# Designing a minibinder for a lysine-rich surface

How does a small helical protein grip a surface crowded with lysines? Their charged tips call for acidic partners, while their hydrocarbon stems and the nearby alanines and tyrosines offer nonpolar packing. This site belongs to an archaeal protein containing a bacterial bifunctional deaminase-reductase C-terminal domain.

Target sequence: MVSKVVVKNKPLYYAVAAITLDGYIARKPGQNSTQWTSKEDYSHLKKMEAHADILLLARTTFEFAKKGLSKYNCIVLTSKAKKGIEQKSDSVIYLNPSKKSLAEYIAEKGYKKICILGGRGAYDYCLQHNLLNELYITIEPVLFGKGIGMFSREIKLKKFSLVSSKKLNKKGSLLLHYKKSD

Starting 64-residue binder: NEEVEALIDYFIGLLKEAAAAGNLRAFHKLERKAFRVMDELGASEEDKVEFVERMDEVEEEAAQ

This is the structural model for those sequences.
């Protein structure tokens, strides 16, 4: 008989992103998404941040957004953490994913809800390590034609099931919630 | 609608108190609760935008 104590709380990783109709999150690295995203997407973003136990960001995204994140726990993925983990403040750590497992750290700390805020490097890392459980994607009714995609790495096909869709405003910003199928 | 506006006023008042005290943990918990209650009451996307704009103002004022 297997002890129930061995069954641990399984962390839930959910990504939050806004994309253009043609699938871009930015025109160039580090671009502030609020320059082209709707107010309704911004309020959705704030809700998803508030829901999380901890936020996960790439360093370039964190440097842009950090002023508004002081109230949250944050993990910043960066190769600059030479020994693997560096405490930067009471609520912020730098984690070098080549030296420390994100999933092991999350499990050790007991965080249950992890909000992946991006950028592409954080999304790619989570996708490649099978840490991406859910996607909240806002599609804004605009095109860039050229830009930075949400993901950049070749992977084995992964399937997701639609949980819900919602039109956020009259202009047609569309919020999609997907959950990993398998 | 009037029920949701009263709710927003209530939570903004509490958020102001938490910000004035520098209590970031309380601020986060109140923010999370406000969103949960707004969803339970069927708040519109416009209501949520208003809440977020007012919450940002609270944080900006506290940062001065």
């Amino acid at each position: 008989m297997v002890s129930k104590v061995v069954v641990k709380n399984k962390p839930l990783y959910y990504a939050v992103a806004a994309i253009t109709l043609d699938g871009y999150i930015a025109r160039k690295p580090g671009q502030n998404s609020t320059q082209w995203t709707s107010k309704e997407d911004y309020s959705h973003l704030k809700k998803m941040e508030a829901h999380a136990d901890i936020l996960l960001l790439a360093r370039t995204t964190f440097e842009f957004a950090k002023k508004g994140l002081s109230k949250y726990n944050c993990i910043v993925l960066t190769s600059k953490a030479k020994k693997g983990i560096e405490q930067k403040s009471d609520s912020v750590i730098y984690l070098n994913p080549s030296k420390k497992s994100l999933a092991e750290y999350i499990a050790e700390k007991g965080y249950k809800k992890i909000c992946i805020l991006g950028g592409r490097g954080a999304y790619d890392y989570c996708l490649q390590h099978n840490l991406l459980n859910e996607l909240y994607i806002t599609i804004e009714p605009v095109l860039f034609g050229k830009g930075i995609g949400m993901f950049s790495r070749e992977i084995k096909l992964k399937k997701f099931s639609l949980v819900s869709s919602k039109k956020l405003n009259k202009k047609g910003s569309l919020l999609l919630h997907y959950k990993k199928s398998d | 609608n009037e029920e949701v506006e009263a709710l927003i006023d209530y939570f903004i008042g509490l958020l102001k108190e938490a910000a004035a005290a520098g209590n970031l943990r309380a601020f986060h918990k109140l923010e999370r609760k406000a969103f949960r209650v707004m969803d339970e009451l069927g708040a519109s996307e416009e209501d949520k935008v208003e809440f977020v704009e007012r919450m940002d103002e609270v944080e900006e004022e506290a940062a001065q």

All structures and binding outcomes here are computed predictions, and none has been measured. Each design is compared with the template, the best design so far. Swaps always refer to binder residues.

## Charged side chains on helices 2 and 3

How does R32D/E59L fare? It ranks far worse, with no reliable docked structure. In the template, binder R32 hydrogen-bonds to the backbone of target A50 and A52, and binder E59 forms a salt bridge with target K71. Aspartate cannot donate those hydrogen bonds and leucine has no charge, so either swap could be responsible.

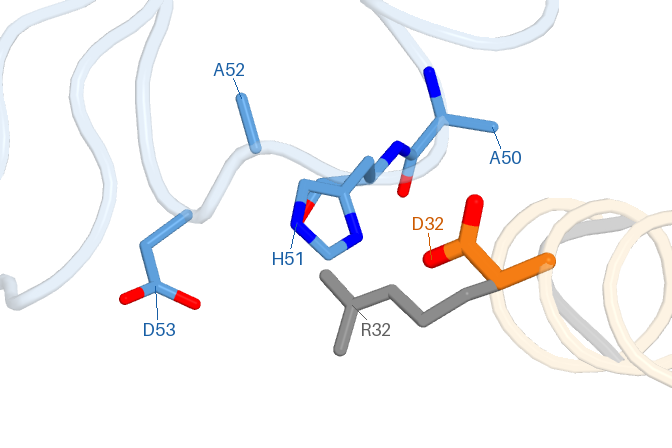
R32D overlaid on the template's pose near target A50, H51, A52 and D53, with the old side chain gray, the new one orange and target residues blue. Only one of the repeated predictions is pictured each time, with dashes for its possible hydrogen bonds; only those that persist from model to model count as bonds in the text.

What follows from E31R/D56E? This is a much poorer predicted binder, and its placement is uncertain. Binder E31 normally pairs with target K71 and hydrogen-bonds to target Y72, so arginine would bring positive charge toward a lysine. Lengthening binder D56 might also upset its hydrogen bond to target Y42.

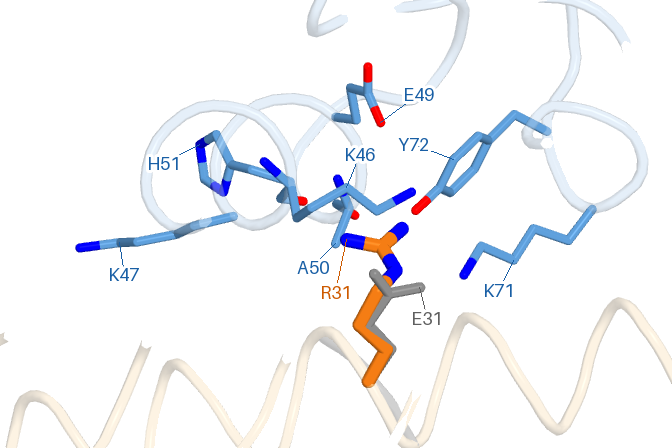
E31R overlaid on the template's pose near target A50, K71 and Y72.

What does E45D do? It ranks far lower and yields no dependable complex. Binder E45 lies against target K166 and L168, forming a salt bridge with the lysine. Aspartate keeps the charge but is one carbon shorter, which suggests that reach matters here.

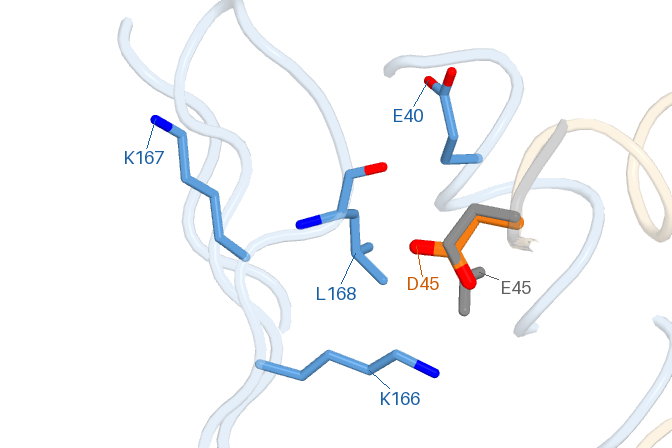
E45D overlaid on the template's pose near target K166 and L168.

How does E31D/E59P compare? It ranks much worse, again without a trustworthy binding arrangement. Both original glutamates pair with target K71. Aspartate may fall short of it, while proline removes a charge and tends to disrupt helix 3.

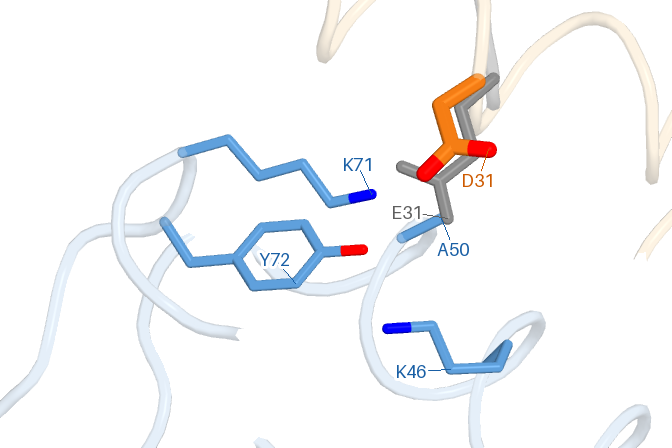
E31D overlaid on the template's pose near target A50, K71 and Y72.

What about E53D? The design ranks far lower and cannot be placed reliably. Binder E53 forms a salt bridge with target K39, but that contact alone does not explain so large a drop. Aspartate's weaker preference for helices may contribute.

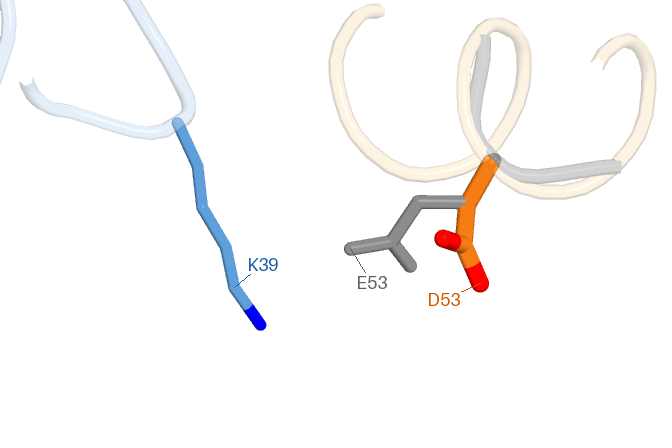
E53D overlaid on the template's pose near target K39.

## The K71 loop and the target helix

What happens with E17V/L24K? The ranking is about the same, so the template stays. Binder position 17, in helix 1, has no consistent target contact with either side chain. In helix 2, binder L24 rests against target K71, and the longer lysine reaches target S70 too, without a net benefit in this pair.

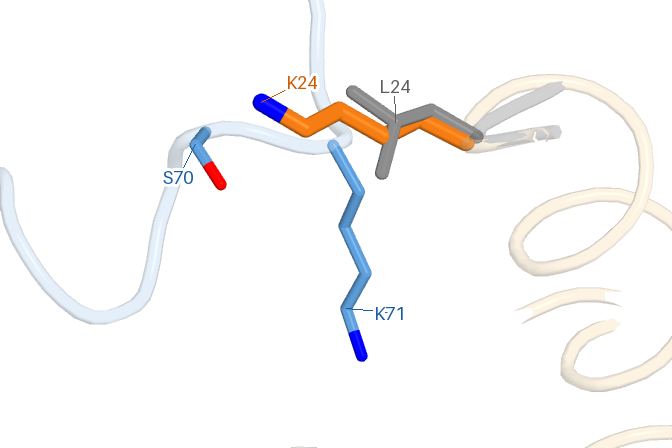
L24K beside target S70 and K71.

Where does V52S/E53Q land? It ranks far worse, with no credible docking. Binder V52 nestles against target Y42, S43 and K46, and serine offers less nonpolar surface to them. Glutamine also removes the charge facing target K39, so the effects cannot be separated.

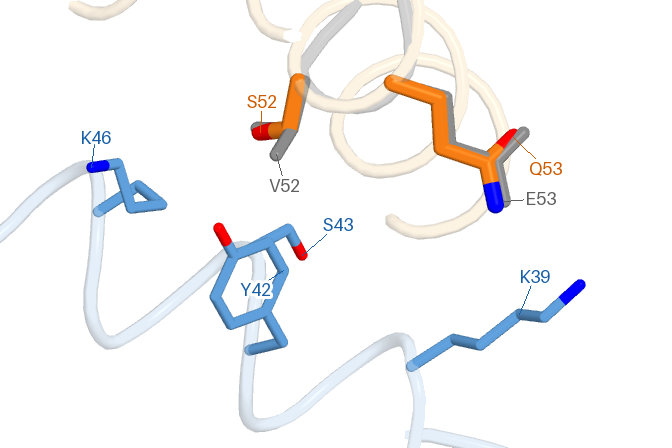
V52S/E53Q overlaid on the template's pose near target K39, Y42, S43 and K46.

How does L24K/F27A perform? It is a better predicted binder and becomes the template. Binder K24 again contacts target S70 and K71, while A27 only grazes the K71 that the phenylalanine leaned on. Since L24K brought no gain alongside E17V, removing the bulky ring may be what helps, though F27A is never tested alone.

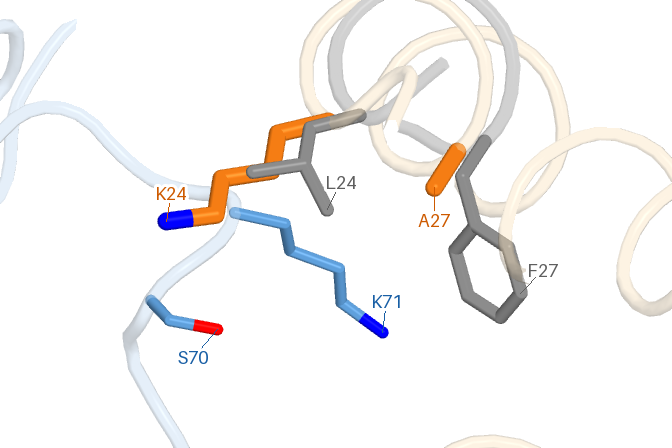
L24K/F27A beside target S70 and K71.

What is the effect of R32M/E59K? The design ranks much lower. Binder M32 still touches target H51 but lacks arginine's backbone hydrogen bonds and the salt bridge it makes to target D53 in this template. Binder K59 trades a salt bridge for like charge near target K46 and K71. Both changes plausibly hurt.

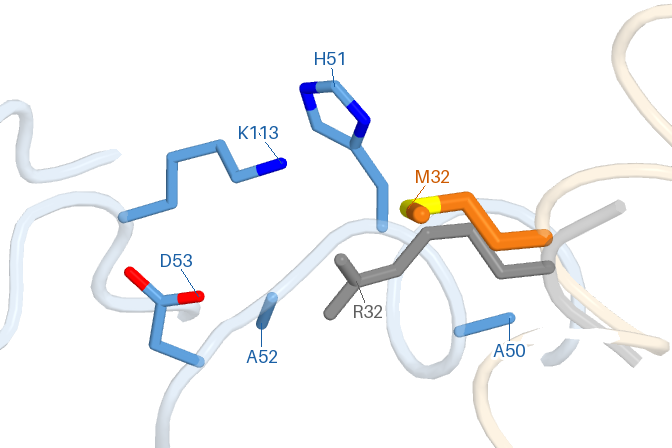
R32M near target A50, H51, A52 and D53.

How does E31Y/E45K rank? Far worse than the template. Binder Y31 lies against target A50 and K71, but the salt bridge to K71 and hydrogen bond to target Y72 are gone. Binder K45 keeps contact with target L168 while losing the salt bridge to K166. Packing alone seems a poor substitute for this pair of acids.

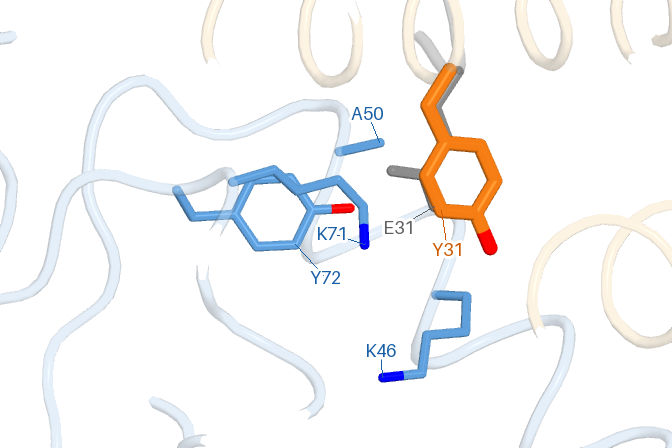
E31Y near target A50, K71 and Y72.

What does K48Y bring? It ranks higher and is carried forward. Binder K48, in helix 3, sits near the like charges of target K47 and K166. The neutral tyrosine only brushes target S43 and K47, so relief of repulsion is a likelier explanation than new packing.

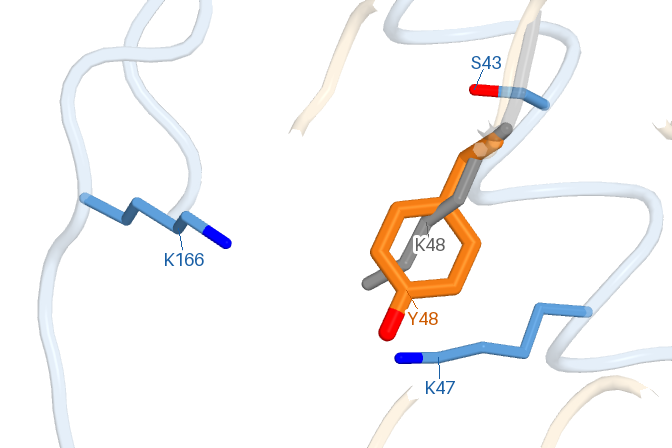
K48Y near target S43, K47 and K166.

How does A27Q/V49L turn out? It is a poorer predicted binder. Binder Q27 makes as little contact with target K71 as alanine does. Binder V49 touches target K39 and E40, whereas leucine keeps only K39, and the salt bridge from binder E53 to K39 disappears. Leucine may fit less well, but its effect is not isolated.

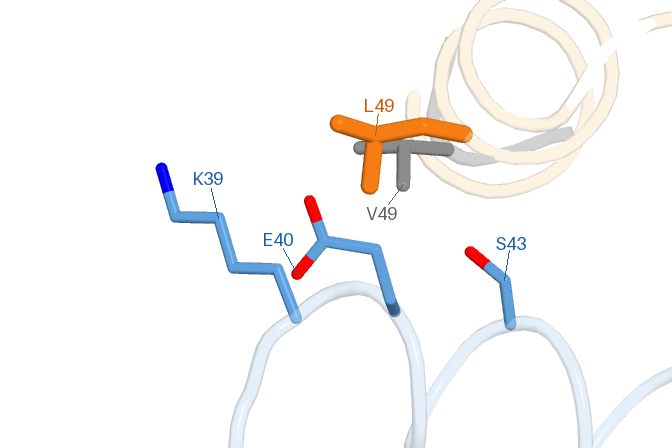
V49L near target K39, E40 and S43.

What comes of F35Q? The design ranks worse. In helix 2, the ring of binder F35 spans target K46, K47 and A50, while glutamine contacts only K47. A broad nonpolar face probably covers the lysine stems and alanine better than a flexible amide does.

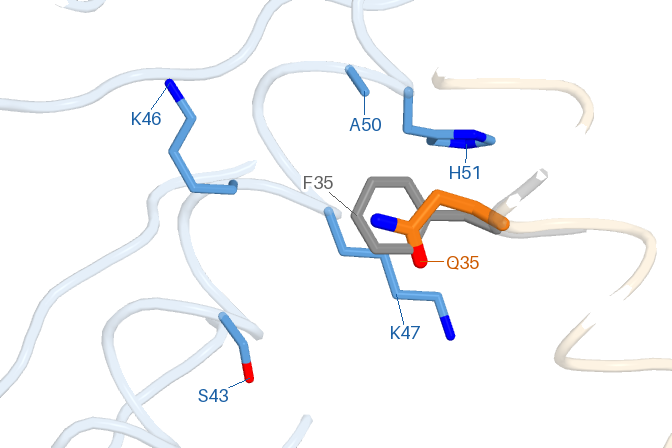
F35Q near target K46, K47 and A50.

## Around H51, K39 and Y42

What results from R36T/E53R? It ranks better and becomes the template. Binder R36 has no consistent target contact, and threonine just skims target H51. Binder R53 gives up the salt bridge to target K39 without finding a steady partner, so that bridge is dispensable here. Binder R32 regains its salt bridge to target D53, but it also does so in the two preceding, poorer designs. The contacts leave this gain unexplained.

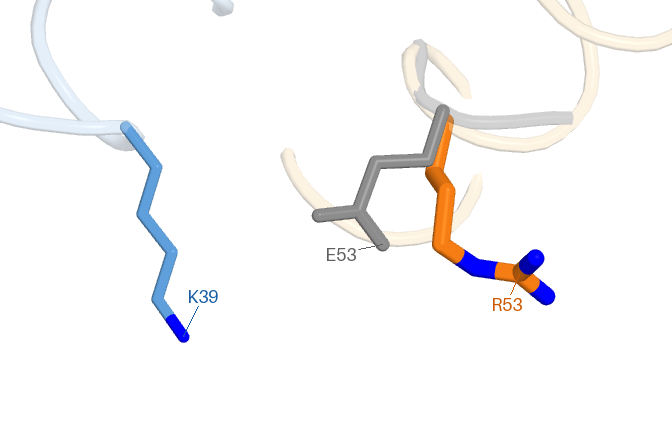
E53R near target K39.

What difference does T36N make? The ranking is essentially unchanged, and the template keeps threonine. Both small polar side chains only graze target H51, which suggests that little depends on the choice between them.

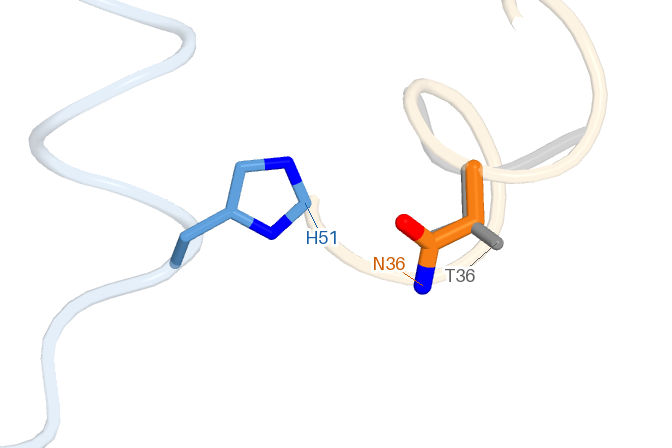
T36N beside target H51.

How does V52E fare? It is a far poorer predicted binder. Like valine, binder E52 contacts target Y42, S43 and K46, but neighboring binder D56 loses its hydrogen bond and packing with Y42. A longer, charged side chain probably fits this snug spot badly, even with a lysine nearby.

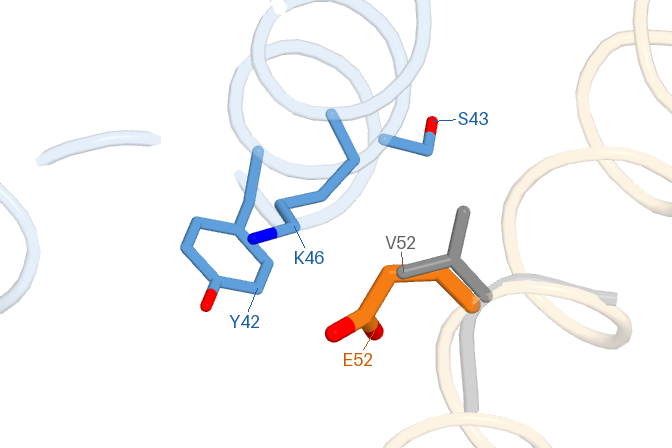
V52E against target Y42, S43 and K46.

## What this target wants from a binder

The best design carries L24K/F27A/R36T/K48Y/E53R. It ranks far better than the start, and its interface is predicted with confidence.

Final sequence: NEEVEALIDYFIGLLKEAAAAGNKRAAHKLERKAFTVMDELGASEEDYVEFVRRMDEVEEEAAQ

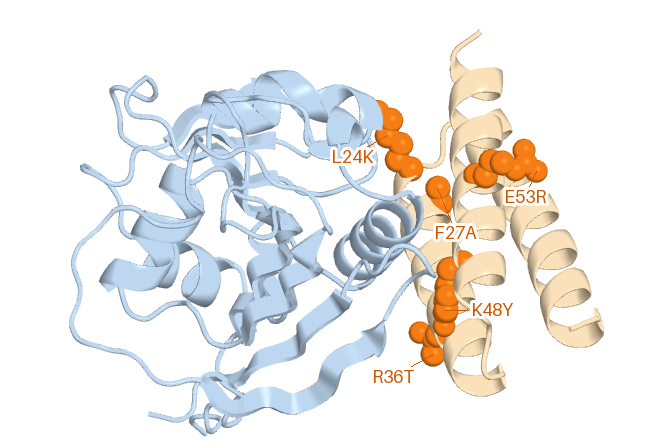
The final complex, with the target pale blue, the binder pale orange and side chains that differ from the start as orange spheres.

The predictions favor a nonpolar center: an aromatic ring at binder position 35 over target K46, K47 and A50, and a compact hydrophobic residue at 52 against target Y42, S43 and K46. Single swaps support both. Binder V49 and M55 add packing nearby.

Around this center, they favor acids that can reach the target's lysines: binder E45 for K166 and, on evidence from paired swaps, E31 and E59 for K71. Binder R32 supplies hydrogen bonds to the backbone of target A50 and A52 and pairs with target D53, while binder D56 hydrogen-bonds to target Y42. Binder H28, on target A50 and Y72, and D39, paired with target K47, also contribute contacts but are never varied.

At the edges, the predictions favor neutral tyrosine over lysine at binder position 48 and, less certainly, a small residue at 27, with lysine accepted at 24 and arginine at 53. They argue against polar or charged replacements at 35 and 52, against shortening 45 or 53 to aspartate, and against stripping away the acids that face target K71 and K166.